# Mutating an antibody Fv against TrmB

The target was the sugar-specific transcriptional regulator TrmB from Halobacteria.

Target sequence: MSLSTTQPTATATDAARDVPATLQSPRTKLVYLYLAQGEASVDALQADLDISKITLYPILQTLAGHGLVERADGETFRCC

Starting Fv, numbered sequentially along each chain: VH: EVQLVESGGGLVKPGGSLKLSCTASGFTFSDYDMSWVRQTPEKRLEWVAFILGEEGGTYYPDTVKGRFTISRDNAENTLYLQMSSLKSEDTAIYYCARYDKKPFDYWGLGTTLTVSS VL: DIQMTQSPSSLSASLGGRVTITCKASQDVKKYLAWYQHKPGKGPRLLIHYASKLQPGIPSRFSGSGSGRDYSFSISNLEPEDVATYYCLQYDYMPSFGAGTKLELK

Modelled complex:
């Protein structure tokens, strides 16, 4: 098998694999991956991901606390 | 079938404390956000606490902030509301309610808190 | 906080009739508006979410519409089981309920 099956998201040389362990919740991973494609407003995240704002803000706070995203302008967020 | 069963209501004097419980079944509890919503004697509905499924975030309106604590035990499929410094205006029927893409899509039957001298 | 003004506070109607209840939000809630039915001794029941989307198992005689700040809920072909209190809820961010409408039959 050419791919690892024990922990497909972890190697010693890839900081992005620490991100999946840090981002255990599926919704948190989804928000991060969406922002990896480009910055977005909270309204866009809610509409496109079907996640309520009451859930989105703490997810964004968690991602920001890990240094993975930052608030850009107004209610717009982007990957660091 | 989704079921939510609240317990722990009762009569408490002002300044007292009480802990409510809600047992969930019929769905993967940790996948859903949960809330406590109360109905006052005037028949108004008010959300009083909100907790995320696995992410751990909690929210409260100013009316209960600092007095109420929502928590969950995902292994036991149980939601809690610890209430302290109770006031007469906290008298209500307290409902456990599920939240995800649809707001409060399932509710329990409620448990009654009466705060009275 | 988003204030919800629900009207009327109570109403009385005949079997087979039609009623309409309204909710006005203090700001645009972008169709994040739900309607609930509540009977004594039971938990509220979600009827409609996202202004107009009917929950599975809810009869099509229940309907909702609206956008922005102004939303309506209607029941047609009224039946005895429709006697209840009805609430709107905005859930754009922090949820808030309307004051409720008590429906009685004549």

Every structure and binding outcome here was predicted by modelling, and none was measured.

## Mutant 1: VL K30N

VL K30N was tried, and predicted binding held about steady. In CDR-L1, VL Lys30 had rested against target Asp43 while lying near the like charge of target Lys53. Asparagine made no lasting target contact, so the loss of a useful contact may have been offset by relief from repulsion. The starting design remained the incumbent, the best design so far.

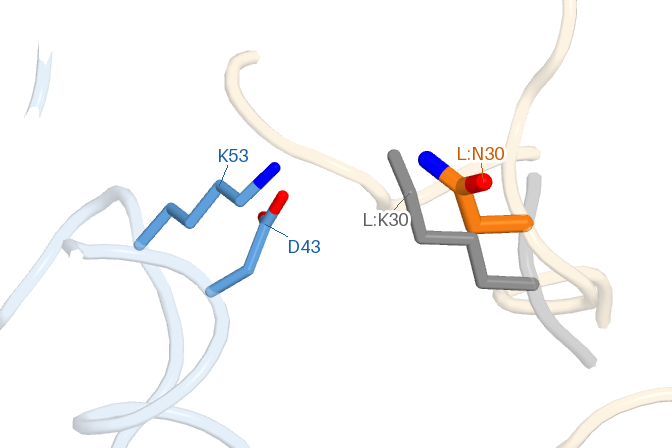
VL K30N is shown with the old side chain in gray, the new one in orange, and target Asp43 and Lys53 in blue. Only one of the repeated predictions is pictured each time, with dashes for its possible hydrogen bonds; the discussion ignores those that don't recur across predictions.

## Mutant 2: VL Y32D

The consequence of VL Y32D was stronger predicted binding. The CDR-L1 tyrosine had leaned on target Gln46, whereas aspartate formed a hydrogen bond with it, plausibly a better match for a polar amide. Elsewhere, VH Phe50 gained contact with target Thr55 and Pro58, and VH Leu52 with target Ile59, while losses included the salt bridge from VH Glu55 to target Arg27. This mutant became the incumbent.

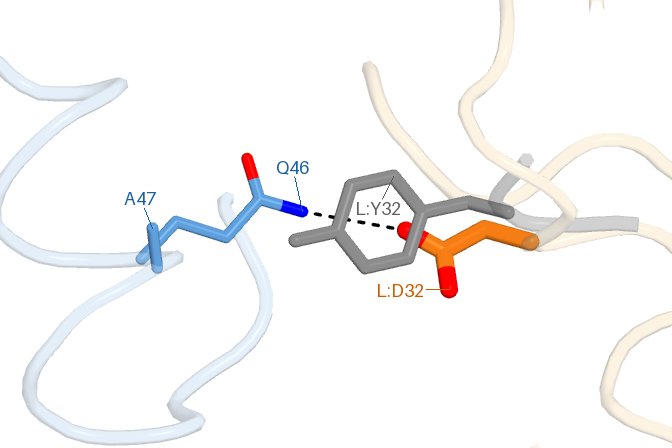
VL Y32D is shown with target Gln46 and Ala47.

## Mutant 3: VL K30N

With VL K30N on the new incumbent, predicted affinity fell. VL Lys30 now formed a salt bridge with target Asp43, though it was still near target Lys53, and asparagine engaged neither. The same mutation probably cost more this time because there was a salt bridge to lose. Lysine stayed.

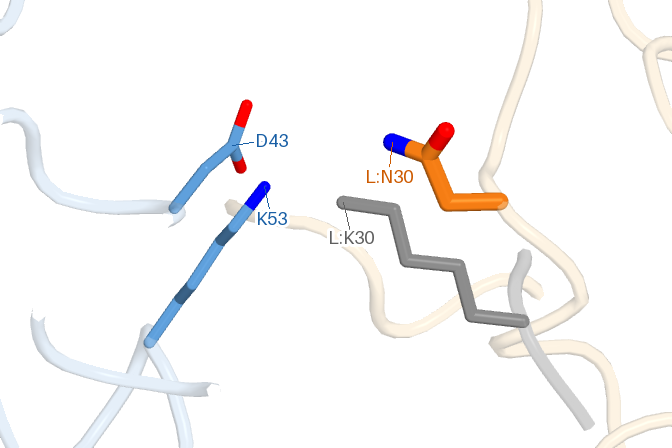
VL K30N is shown with target Asp43 and Lys53.

## Mutant 4: VH Y99E

Here VH Y99E sharply lowered predicted binding. VH Tyr99 in CDR-H3 had nestled against target Ile54, which glutamate only grazed. Contacts from VH Leu52 to target Thr55 and from VH Tyr59 to target Gln61 also disappeared. A carboxylate was likely a poor substitute for an aromatic ring beside a hydrophobic side chain, and the incumbent stood.

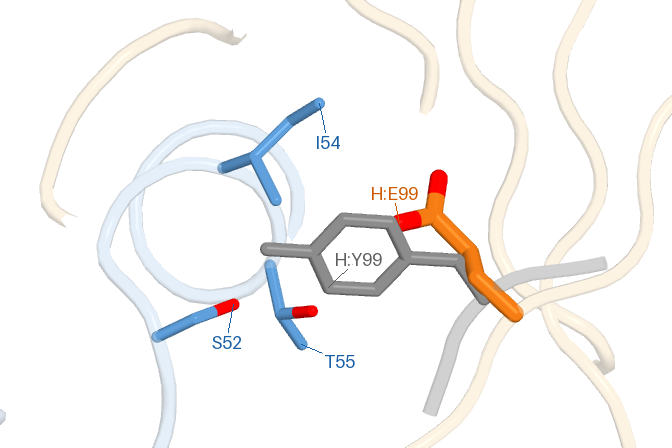
VH Y99E is shown with target Ser52, Ile54 and Thr55.

## Mutant 5: VL K30R

VL K30R was a probable wash for predicted binding. Arginine reproduced both the salt bridge to target Asp43 and the proximity to positively charged target Lys53. Conserving the charge apparently conserved its benefit and its cost, and the mutation was not carried forward.

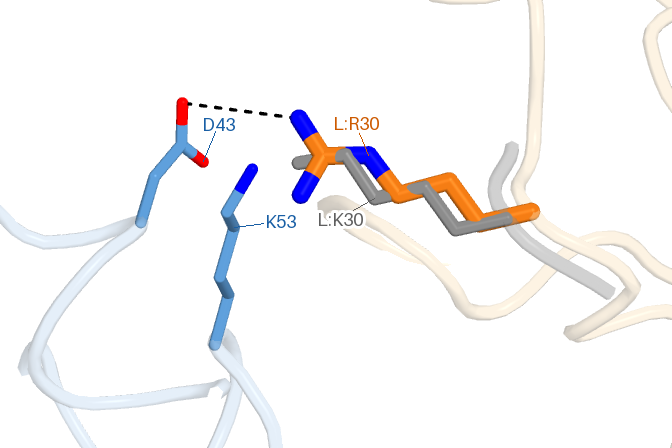
VL K30R is shown with target Asp43 and Lys53.

## Mutant 6: VL D32F

VL D32F was tried, and modelled binding dropped. Phenylalanine lay against target Gln46, much as the original tyrosine had, but could not replace aspartate's hydrogen bond. VH contacts with target Thr28, Ile54 and Gln61 were also lost. Both aromatic residues had now fared worse than aspartate, suggesting that this site preferred a short polar partner. VL Asp32 was retained.

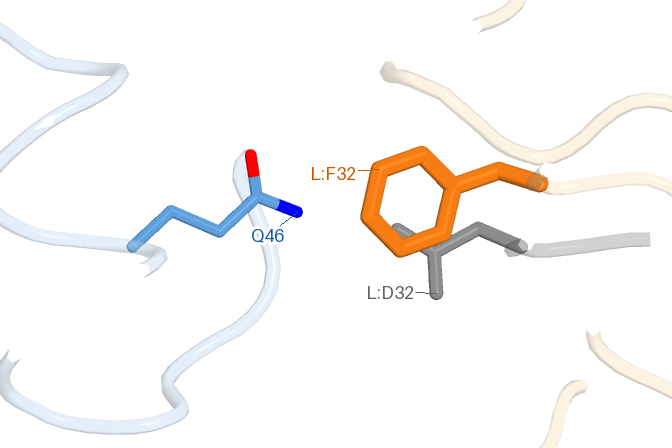
VL D32F is shown with target Gln46.

## Mutant 7: VH Y59V/VL Y91H

The result of VH Y59V/VL Y91H was strengthened binding in the model. In CDR-H2, VH Tyr59 had touched target Tyr57, Pro58 and Gln61, while the smaller valine settled against target Ile54 and Pro58. In CDR-L3, VL Tyr91 had only brushed target Ser52, and histidine made no persistent contact.

Among other shifts, VL Tyr93 gained contact with target Ile54 as VL Met94 lost it. Valine may have suited this nonpolar patch, but neither mutation was tested alone, so neither could take the credit. Both entered the incumbent.

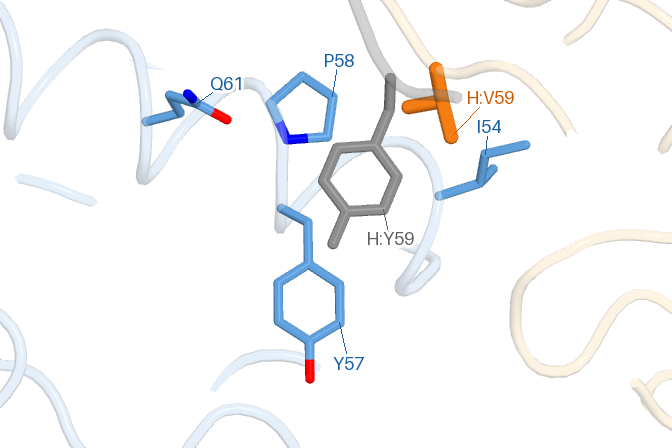
VH Y59V is shown with target Ile54, Tyr57, Pro58 and Gln61.

## Mutant 8: VL K30N

With VL K30N in this background, predicted affinity stayed about where it was. VL Lys30 no longer bridged to target Asp43 and merely sat near target Lys53, while asparagine again found no stable partner. This supported the idea that the positive charge mattered mainly when the salt bridge formed. The incumbent was unchanged.

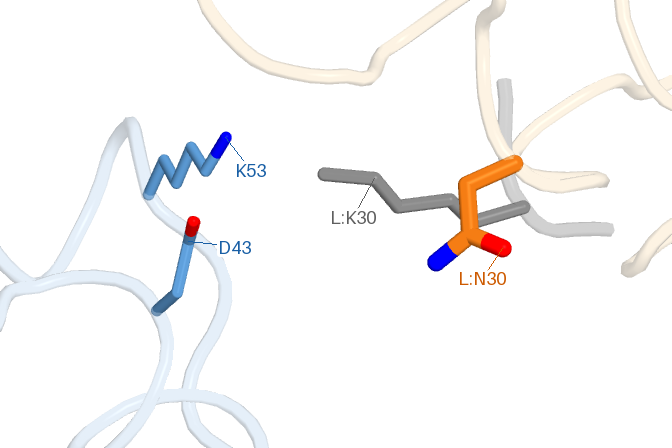
VL K30N is shown with target Asp43 and Lys53.

## Mutant 9: VH G57N

Here VH G57N raised predicted binding. VH Gly57 in CDR-H2 had scarcely reached target Pro58. Asparagine fitted against that proline and hydrogen-bonded to target Thr62, so the gain plausibly came from placing a polar side chain in unused space. Nearby, VH Glu55 recovered its salt bridge to target Arg27 but lost a hydrogen bond to the backbone of target Gln24. The mutant became the incumbent.

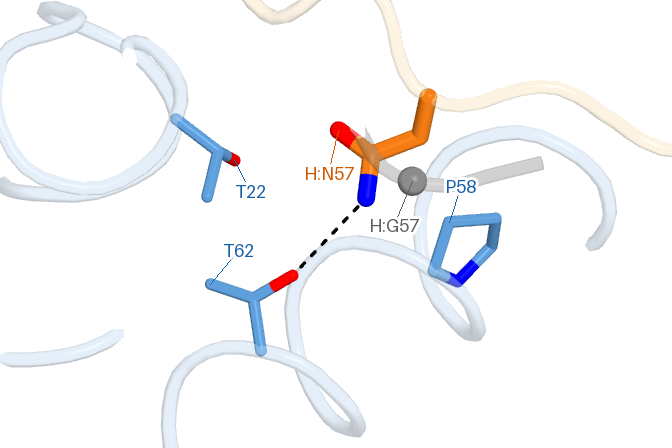
VH G57N is shown with target Thr22, Pro58 and Thr62.

## Mutant 10: VH Y99W

VH Y99W came out as a probable draw in modelled binding. Tryptophan preserved tyrosine's contact with target Ile54, and also touched and hydrogen-bonded to target Ser52. Meanwhile, VL Asp92 came near the like charge of target Asp43. Either aromatic ring seemed able to cover the isoleucine, but the added contacts brought no clear gain, and tyrosine stayed.

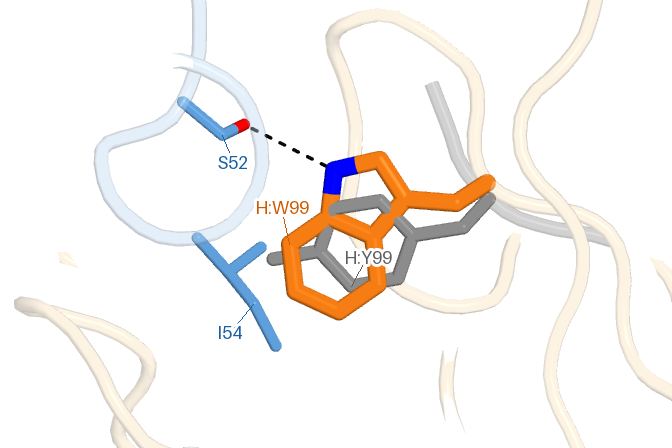
VH Y99W is shown with target Ser52 and Ile54.

## Mutant 11: VH L52G

VH L52G was tried, and predicted binding declined. VH Leu52 in CDR-H2 had spanned target Thr55, Pro58 and Ile59, and glycine held on to none of them. Neighbouring VH residues picked up contacts with the same patch, but apparently could not replace leucine's hydrophobic bulk. The mutation was discarded.

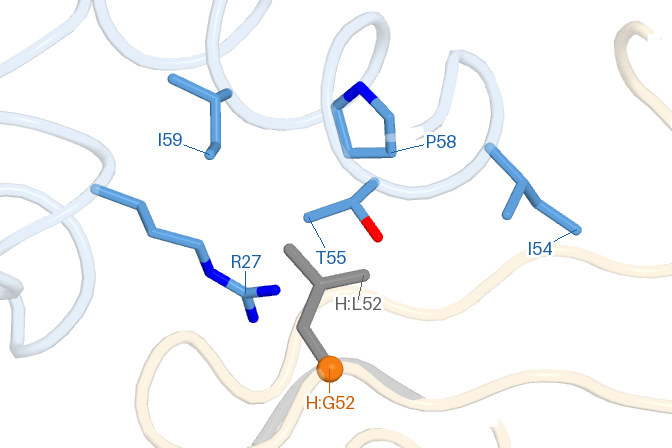
VH L52G is shown with target Arg27, Ile54, Thr55, Pro58 and Ile59.

## Mutant 12: VH Y99L/VL Y93D

The consequence of VH Y99L/VL Y93D was greatly weakened predicted binding. Leucine only skimmed target Ile54, where VH Tyr99 had sat closely. VL Tyr93 in CDR-L3 had lain across target Lys53, Ile54 and Tyr57, whereas aspartate made only glancing contact with the lysine and tyrosine. Stripping aromatic cover from this patch was the likely cause, though the blame could not be divided. Neither mutation was kept.

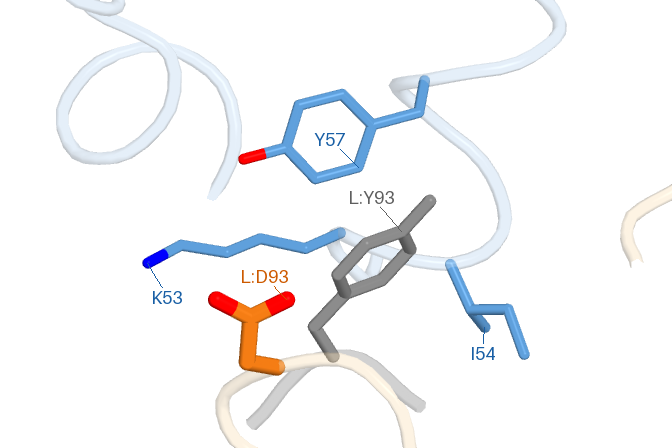
VL Y93D is shown with target Lys53, Ile54 and Tyr57.

## Mutant 13: VH L52K/N57D

With VH L52K/N57D, predicted affinity fell steeply. VH Lys52 kept leucine's contacts with target Thr55 and Ile59, but lost target Pro58 and brought a positive charge near target Arg27. VH Asp57 still met target Pro58 but lacked asparagine's hydrogen bond to target Thr62. Repulsion and the missing bond may both have contributed, and the incumbent stood.

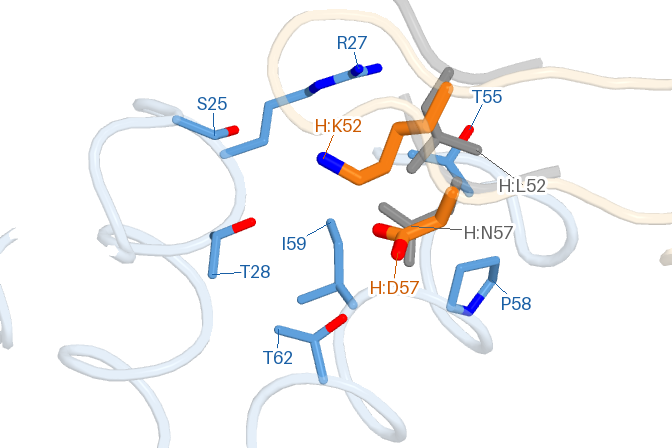
VH L52K/N57D is shown with target residues including Arg27, Thr55, Pro58, Ile59 and Thr62.

## Mutant 14: VH V59P/VL K30N

Here VH V59P/VL K30N lowered computed binding. Proline touched target Ile54 as valine had, and VL Asn30 removed the charge near target Lys53 without engaging anything. These local contacts did not explain the drop. Proline may have disturbed CDR-H2, since VH Leu52 lost target Ile59 and VH Glu54 replaced VH Glu55 at target Ser25, but it was never tested alone. Both mutations were set aside.

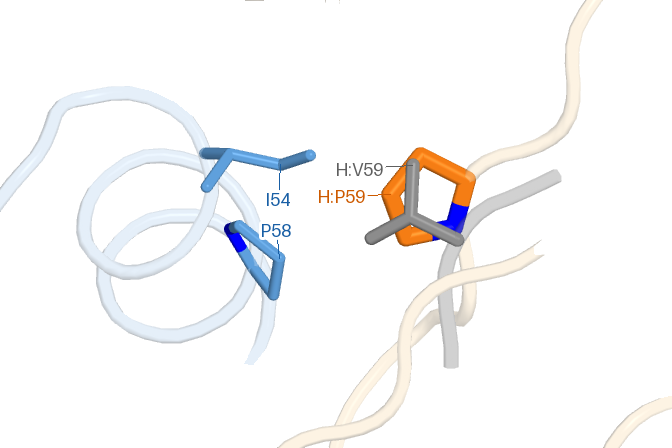
VH V59P is shown with target Ile54 and Pro58.

## Mutant 15: VH F50A

VH F50A was a probable impairment, with weaker predicted binding. VH Phe50 in CDR-H2 had pressed against target Ile54, which alanine hardly reached, and VH Leu52 also lost contact with target Ile59. VL Pro95 gained contact with the exposed target Ile54, but seemingly could not make up for the missing ring. Phenylalanine stayed.

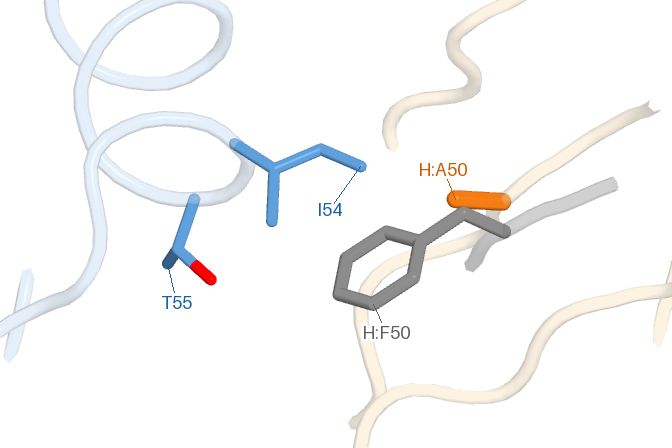
VH F50A is shown with target Ile54 and Thr55.

## Mutant 16: VH L52T

VH L52T was tried, and binding dropped in the model. Threonine kept leucine's contact with target Thr55 but not those with target Pro58 and Ile59. VH Glu55 also exchanged its salt bridge to target Arg27 for a hydrogen bond to target Thr28. Like glycine, threonine was probably too small to span the patch, and the incumbent was retained.

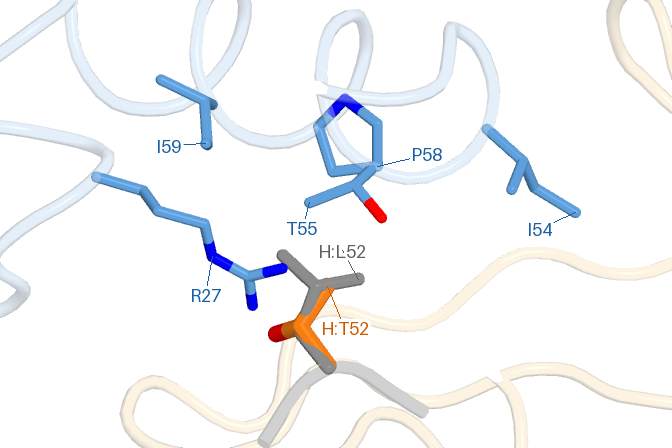
VH L52T is shown with target Arg27, Ile54, Thr55, Pro58 and Ile59.

## The resulting design: VH G57N/Y59V with VL Y32D/Y91H

The best design was mutant 9, which carried VH G57N/Y59V and VL Y32D/Y91H. Its predicted binding was far better than that of the starting Fv, and its interface was modelled with confidence.

Final sequence: VH: EVQLVESGGGLVKPGGSLKLSCTASGFTFSDYDMSWVRQTPEKRLEWVAFILGEEGNTVYPDTVKGRFTISRDNAENTLYLQMSSLKSEDTAIYYCARYDKKPFDYWGLGTTLTVSS VL: DIQMTQSPSSLSASLGGRVTITCKASQDVKKDLAWYQHKPGKGPRLLIHYASKLQPGIPSRFSGSGSGRDYSFSISNLEPEDVATYYCLQHDYMPSFGAGTKLELK

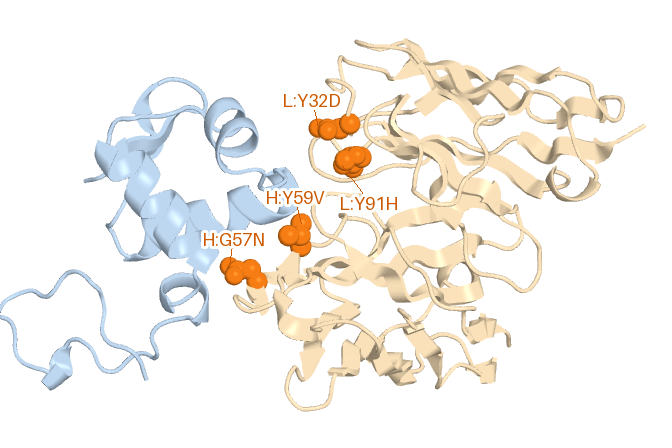
The final complex is shown with the target in pale blue, the binder in pale orange, and the side chains that differ from the start as orange spheres.

## What the predictions favored

The predictions favored hydrophobic cover for the target helix around Ile54, Pro58 and Ile59. The clearest evidence supported an aromatic ring at VH 99, phenylalanine over alanine at VH 50, and leucine at VH 52. VH Val59 and VL Tyr93 also met target Ile54, but were varied only in pairs.

Around that core, short hydrogen-bonding side chains did well: VL Asp32 for target Gln46 and VH Asn57 for target Thr62. The final model also paired VH Asp33 and Glu55 with target Arg27, and VL Asp92 with target Lys53, though these acidic residues were never mutated. A positive charge at VL 30 appeared useful only when it bridged to target Asp43.

The changes to avoid were shrinking VH 50 or VH 52, placing an acid at VH 99, and returning an aromatic ring to VL 32. Paired mutations also cast doubt on VH Lys52, Asp57, Pro59 and Leu99, and on VL Asp93, without establishing the cost of any one alone.